# Nanobody mutations against a molybdenum cofactor carrier

Target, a molybdenum cofactor carrier from a Marinilabiliales bacterium: MISRLRRLSGEIVFDLHNIKIISGGQSGVDRAALDFAIKYKLDCGGFCPKGRLAEDGIISGIYPLIETNSSLYKERTRLNVEISDALLIIYENNIGSGTQLAIEVAKTLNKDYHVIQVPSDEIHIDRILKWLLFLKPANINIAGPRESNDKGIYLHTIEFLEQLYGKK

Starting nanobody binder, numbered sequentially along its chain: QVQLQESGGGLVQAGGSLRLSCAASGTSISSFTFGWYRQAPGKERELVAGITSSDNTEYADSVKSRFTISRDNAKNTVYLQMNSLKPEDTAVYYCAAAEHSENGGIYWGQGTQVTVSS

Predicted starting complex, target first:
Amino acid sequence: MISRLRRLSGEIVFDLHNIKIISGGQSGVDRAALDFAIKYKLDCGGFCPKGRLAEDGIISGIYPLIETNSSLYKERTRLNVEISDALLIIYENNIGSGTQLAIEVAKTLNKDYHVIQVPSDEIHIDRILKWLLFLKPANINIAGPRESNDKGIYLHTIEFLEQLYGKK
Amino acid sequence: QVQLQESGGGLVQAGGSLRLSCAASGTSISSFTFGWYRQAPGKERELVAGITSSDNTEYADSVKSRFTISRDNAKNTVYLQMNSLKPEDTAVYYCAAAEHSENGGIYWGQGTQVTVSS
């Protein structure tokens, strides 16, 4: 259901699969978004701090992330929101202070954002789909807590994205 | 603020060994992820080894089986044991520590020179 708003007049056709996924590369939601994009051959990228360290180790070179000039996580978070058309926050039990920062940056920059709790039902997933079909972003920052702050969030994020994109 | 100080570098013959230390001060590092990096003249800095707070380790292919990263939380110190050294290992070696809190980031040491003579 996700895939196809089409127009026959030579206009650019919006397709959810053409949205570039932006993430910071941390464990949890960030990693899930990148792994989802790679699995389904979607465009992805984003910034990570100089050094490519996350709580679960080194951020693999397979992830097309650009190291910032700063070592601070909050600066990479700010940059990822700044370069994105919109922000999607995914969480289960604990949003976390880093994710709260992303929301505050989006508010300051007057960027569209939505927050969804996972696992979710069809109504809430459809609301996100309608938001994306209306906004038609070229890219979206997918963010949320790191795994240690919201255990199980990696897998629930994968499941949510598969439902959203109609892969399940 | 976490401050990192590397030590243990120096001149060594090919085939020899060195142990680098990264001593941290300012706070306990038991929850931090660490990496050792190196930079040779004219080259980009590269990751050598990493270790998580639960002692999971990773290594660059070029040093796998020769180098070992370890940590001693009681001493607030991370180590890099370098065996079977080659001239290609000549570089400045840097320690980095990642604190994952909102105001955290990756803290860097000043570096220590390792020179491997043929």

Every structure and every effect on binding here is computed, not measured, and reflects how a prediction model judges the interface.

## The CDR3 loop and its neighbours

Q: Binder H100 lies against target A54, E55 and R146, and hydrogen bonds to target Y73 and, through its backbone, R146. What does H to E at position 100 do?

A: Predicted affinity falls sharply, and the model cannot place the variant reliably. Losing the ring and bringing a negative charge near target E55 may both hurt. The starting design remains the parent sequence.

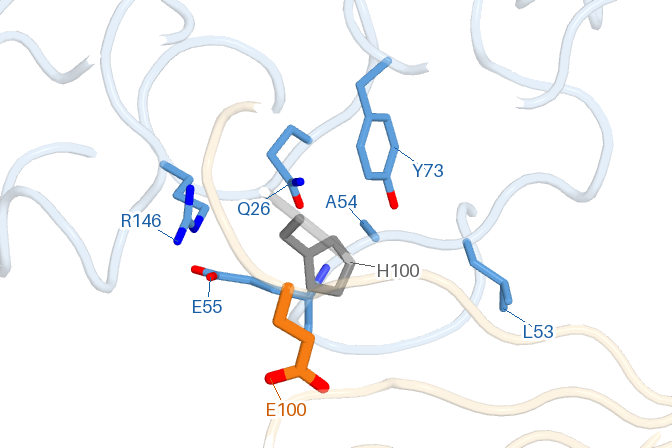
H to E at position 100, overlaid on the parent pose, with the old side chain gray, the new one orange and target residues, including E55, Y73 and R146, blue. Each close-up shows one of several predicted models, with close polar atoms joined by dashes; some don't hold up in repeat predictions, and the text doesn't count them.

Q: Binder F34 grazes target L53, E102 touches target S97, G104 shares a backbone hydrogen bond with target Y73, and G105 skims target S71 to Y73. What about F to L at position 34, E to P at 102, G to E at 104 and G to A at 105?

A: This variant is far less likely to bind, by the model, and has no dependable pose. Adding proline and removing glycines may restrict the loop, but no single mutation can be blamed.

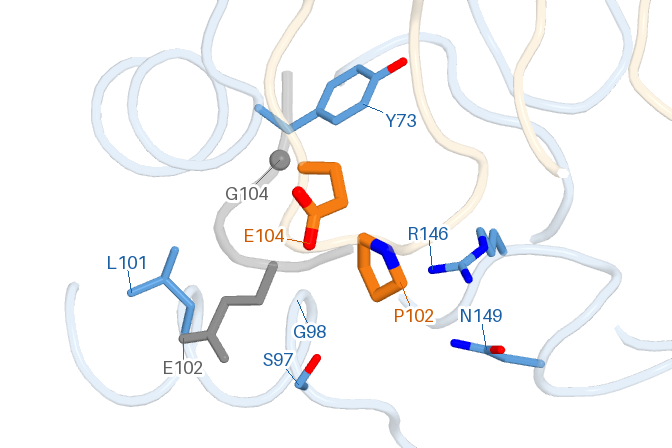
G to E at position 104 and E to P at 102, overlaid on the parent pose near target Y73, S97 and R146.

Q: Binder N103 only brushes target L72 and K74. How does N to V at position 103 fare?

A: Predicted binding is greatly reduced, and the placement becomes uncertain. Such light contacts do not explain the loss. Perhaps the loop needs a backbone shape that branched valine adopts poorly.

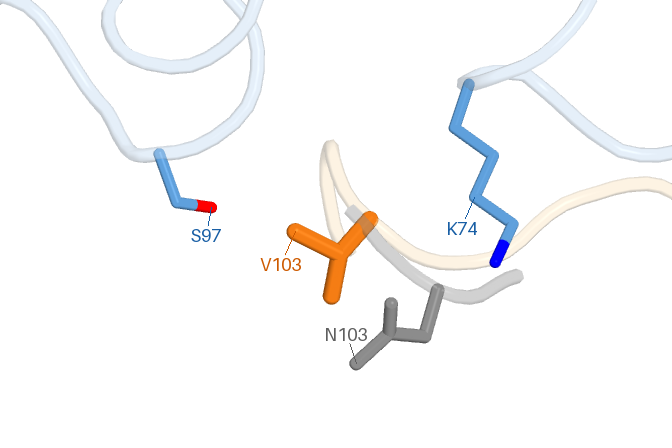
N to V at position 103, with target K74 and S97.

Q: Binder T33 hydrogen bonds to the backbone of target A54 and E55 and touches target G57, while binder G50 grazes target I58. What follows from T to D at position 33 and G to L at 50, plus E to D at 102 and N to T at 103, beside target S97 and K74?

A: Predicted affinity drops steeply, with no trustworthy complex. Aspartate may be repelled by target E55 and D56, and threonine branches like valine, but the effects cannot be separated.

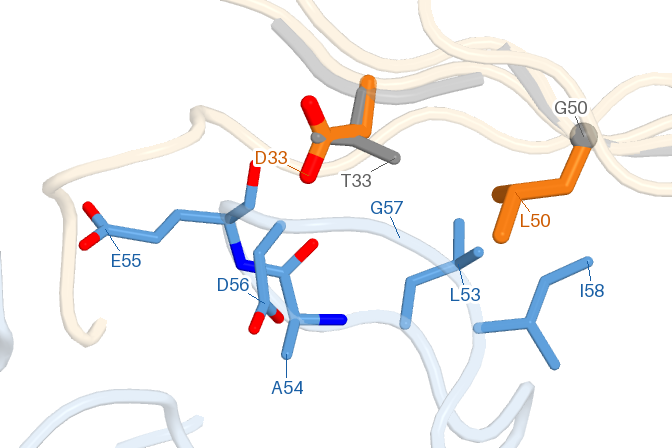
T to D at position 33 and G to L at 50, overlaid on the parent pose along target L53 to I58.

Q: Binder H100 still sits among target A54, E55, Y73 and R146. What happens with H to F at position 100?

A: Predicted binding is improved, and this variant becomes the parent sequence. F100 trades the hydrogen bond to target Y73 for packing against it and keeps the other contacts. Binder I106 also gains contact with Y73. A nonpolar ring seems to be worth more here than that hydrogen bond.

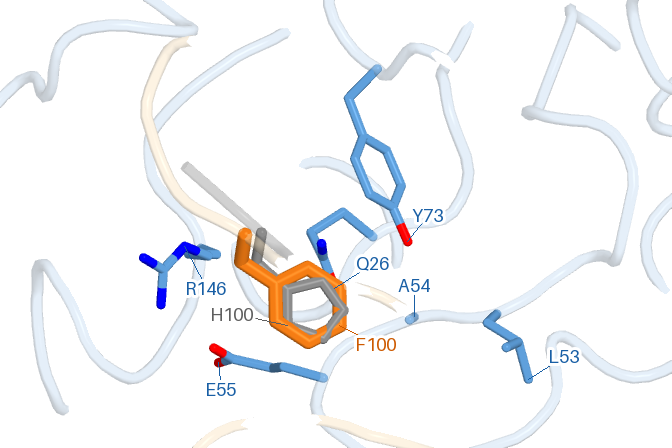
H to F at position 100, with target A54, E55, Y73 and R146.

Q: Binder F34 and E99 lightly touch target L53 and Y73 respectively, while binder F100 rests against Y73 and G104 bonds to its backbone. What comes of F to L at position 34, E to M at 99, F to E at 100 and G to Y at 104?

A: The model rates binding as much less likely and settles on no clear pose. Glutamate at 100 is already unfavorable alone, so it is a plausible cause, though the others may contribute.

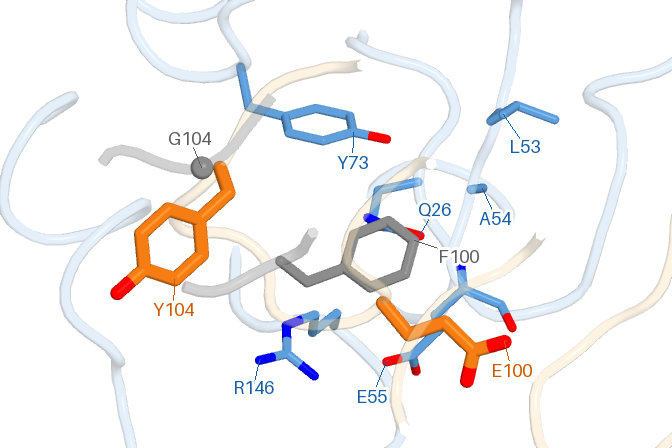
F to E at position 100 and G to Y at 104, overlaid on the parent pose near target E55, Y73 and R146.

## Around target Y73 and D56

Q: Binder G105 makes only faint contact with target S71, L72 and Y73. What does G to I at position 105 do?

A: Predicted affinity falls, so the parent sequence stays. Yet I105 packs against target S71 and L72, binder F100 reaches target L53, and binder I106 adds packing with S71. The added contacts do not explain the result, which may reflect a cost in loop flexibility.

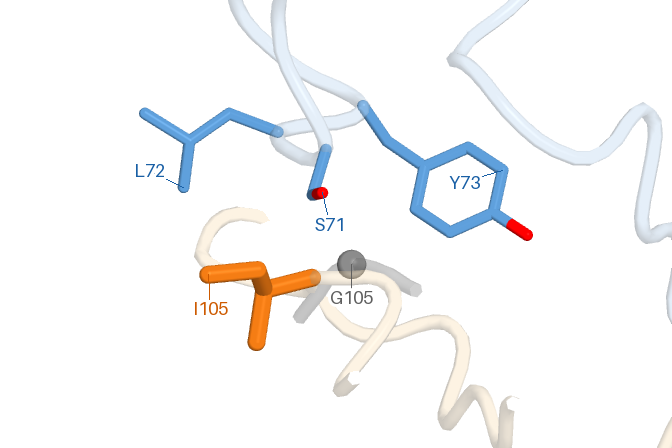
G to I at position 105, with target S71, L72 and Y73.

Q: Binder F100 nestles against target A54, E55, Y73 and R146. How about F to Y at position 100?

A: Predicted binding is strongly reduced, and no reliable arrangement emerges. Tyrosine adds only a hydroxyl, which suggests that the site lacks room or a bonding partner at the ring's tip.

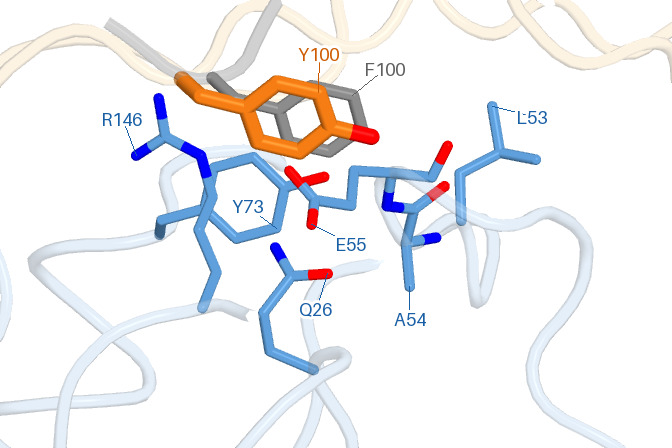
F to Y at position 100, with target Q26, E55, Y73 and R146.

Q: In the parent sequence, binder T52 touches target D56, S101 has no lasting contact, N103 now hydrogen bonds to target K74, and G105 skims target S71 to Y73. What results from T to N at position 52, S to E at 101, N to G at 103 and G to I at 105?

A: Predicted affinity rises, and all four mutations enter the parent sequence. N52 keeps touching target D56 and adds a hydrogen bond to its backbone. E101 grazes target R146, G103 brushes target Y73, K74 and S97, and I105 rests on target S71 and L72. Binder F100 gains target Q26, while binder E102 and I106 lose their packing with target S97 and G51 respectively.

The new hydrogen bond may help, and G103 may let the loop accommodate I105, but neither idea is tested separately. A mutation that is unfavorable alone can still belong to a favorable combination.

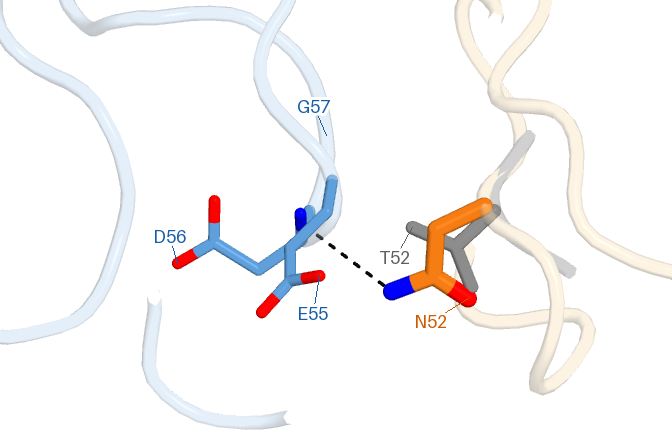
T to N at position 52, with target E55, D56 and G57.

Q: Binder G104 pairs its backbone with that of target Y73. What is the effect of G to A at position 104?

A: The variant is less likely to bind, by the model, and is set aside. A104 keeps the hydrogen bond and adds packing with Y73, while binder F100 gains target L53. The contacts offer no explanation, but the loop may need glycine's freedom here.

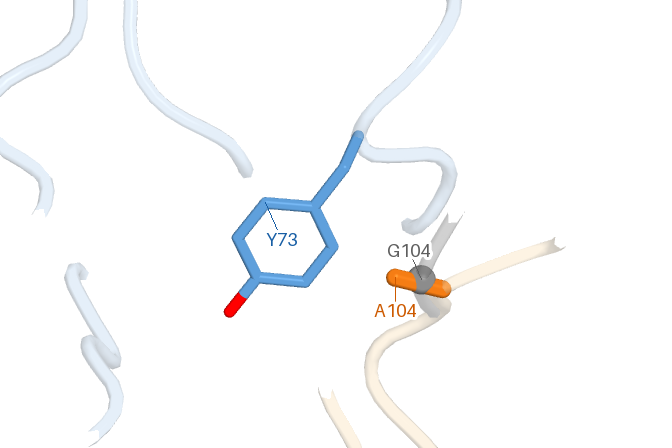
G to A at position 104, with target Y73.

Q: Binder F100 now contacts target Q26, A54, E55, Y73 and R146. What does F to W at position 100 bring?

A: Predicted affinity falls a long way, and the model finds no convincing fit. The double ring is probably too large. Taken with the earlier variants, this suggests a snug site for a compact, uncharged ring.

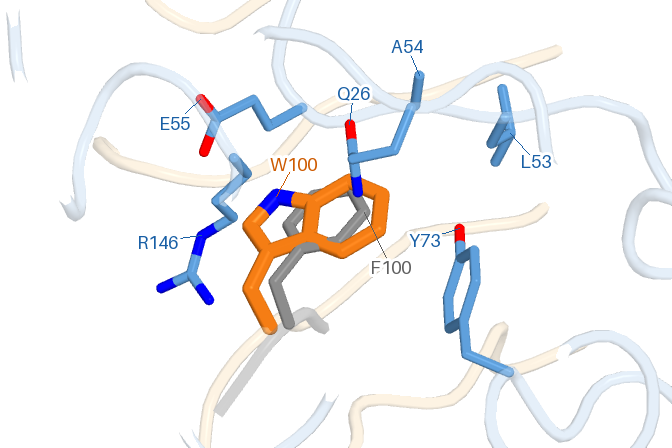
F to W at position 100, with target Q26, A54, E55, Y73 and R146.

## The target loop around L53

Q: Binder G35 and A97 just reach target L53, S53 has no stable target partner, and F100 sits against target Y73 and its neighbours. What about G to D at position 35, S to F at 53, A to T at 97 and F to S at 100?

A: Predicted binding is much reduced, leaving the pose unresolved. Removing the ring at 100 is a likely contributor, as is a charge near the nonpolar target L53, but neither is isolated.

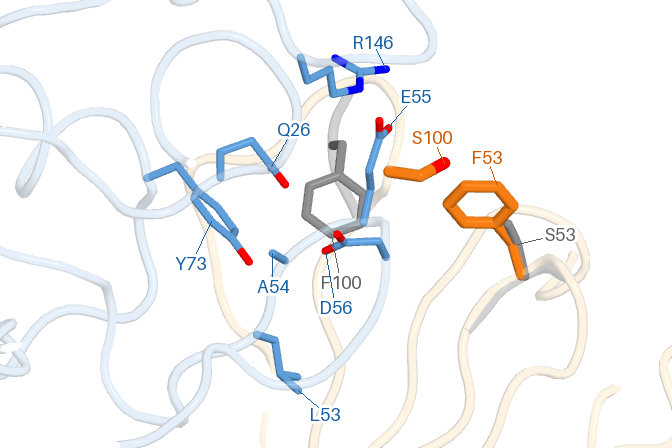
F to S at position 100 and S to F at 53, overlaid on the parent pose near target E55, D56 and Y73.

Q: Binder A98 lies against target L53. How does A to V at position 98 turn out?

A: By the model, binding becomes far less likely, with no credible placement. Alanine may already fill the space beside L53, so that even a small hydrophobic addition crowds it.

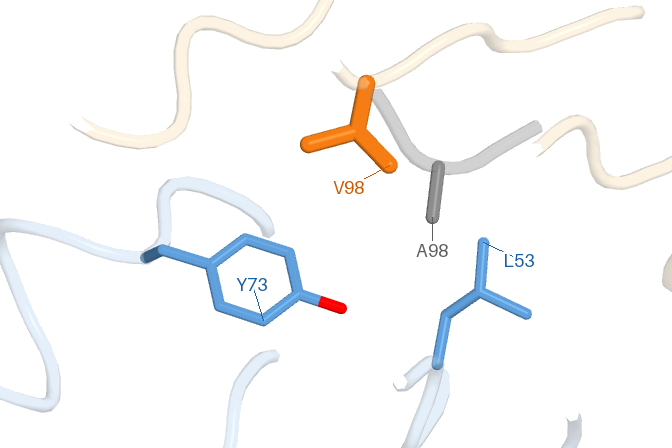
A to V at position 98, with target L53 and Y73.

## CDR3 beside target S71 and R146

Q: Binder E58 touches target I58 and bonds to its backbone, G104 bonds to target Y73, and I105 covers target S71 and L72. Binder I106 contacts target P49, L53 and Y73, and its backbone bonds to S71. What follows from E to I at position 58, G to K at 104, I to N at 105 and I to V at 106?

A: Predicted affinity falls heavily, and the complex is too uncertain to read. Changing three consecutive residues may disturb the backbone pairing with target S71 and Y73, though the mutation at 58 could also matter.

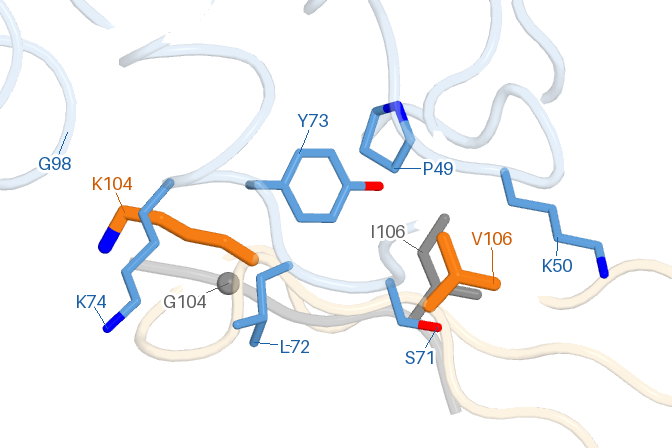
I to V at position 106 and G to K at 104, overlaid on the parent pose near target P49, S71 and Y73.

Q: Binder E102 no longer has a consistent target contact. What does E to D at position 102 do?

A: Predicted binding is improved, and the mutation is kept. D102 has no consistent contact either, so direct interaction does not explain the gain. In this variant binder E101 forms a salt bridge with target R146, and a shorter neighbour may help position it.

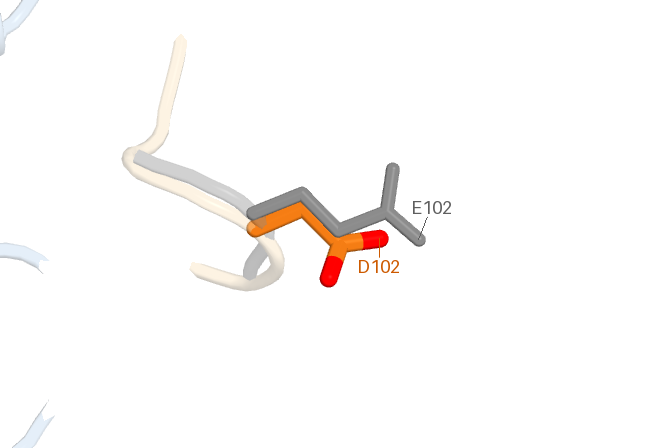
E to D at position 102, with no target residue close enough to draw.

## The whole interface

The best design carries T to N at position 52, H to F at 100, S to E at 101, E to D at 102, N to G at 103 and G to I at 105. Its predicted binding is greatly improved over the start, and its interface is modelled with confidence.

Final sequence: QVQLQESGGGLVQAGGSLRLSCAASGTSISSFTFGWYRQAPGKERELVAGINSSDNTEYADSVKSRFTISRDNAKNTVYLQMNSLKPEDTAVYYCAAAEFEDGGIIYWGQGTQVTVSS

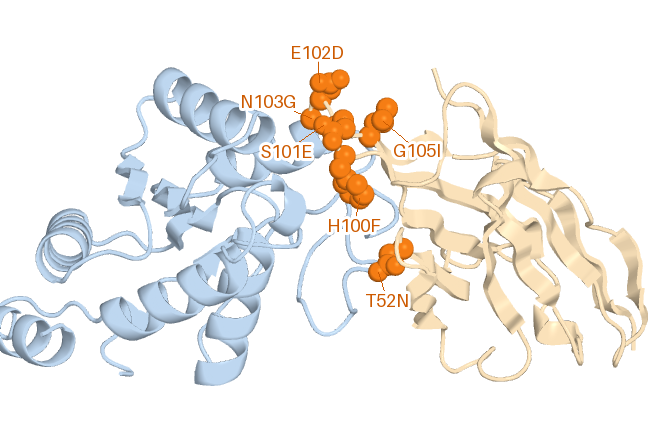
The final complex, with the target pale blue, the binder pale orange and side chains that differ from the start as orange spheres.

The predictions favor a CDR3 with phenylalanine at 100 against target A54, E55, Y73 and R146, and a small alanine at 98 against target L53. They favor glycine at 104, whose backbone pairs with target Y73, while binder I106 pairs with target S71 and supplies hydrophobic packing. Aspartate is preferred to glutamate at 102 in this setting. Binder N52, E101, G103 and I105 are supported only as a group.

Around this core, binder T33, Y37 and N52 offer polar groups to the backbone of the target loop from G51 to D56. Binder L47 and E58 cover target I58, and binder W108 meets target K50, G51 and S71. None of these is varied alone, so their individual value is unknown.

The predictions argue against glutamate or a larger ring at 100, valine at 98 or 103, alanine at 104, and isoleucine at 105 without its accompanying mutations. They appear to favor a close fit and a suitable loop shape over simply adding contacts.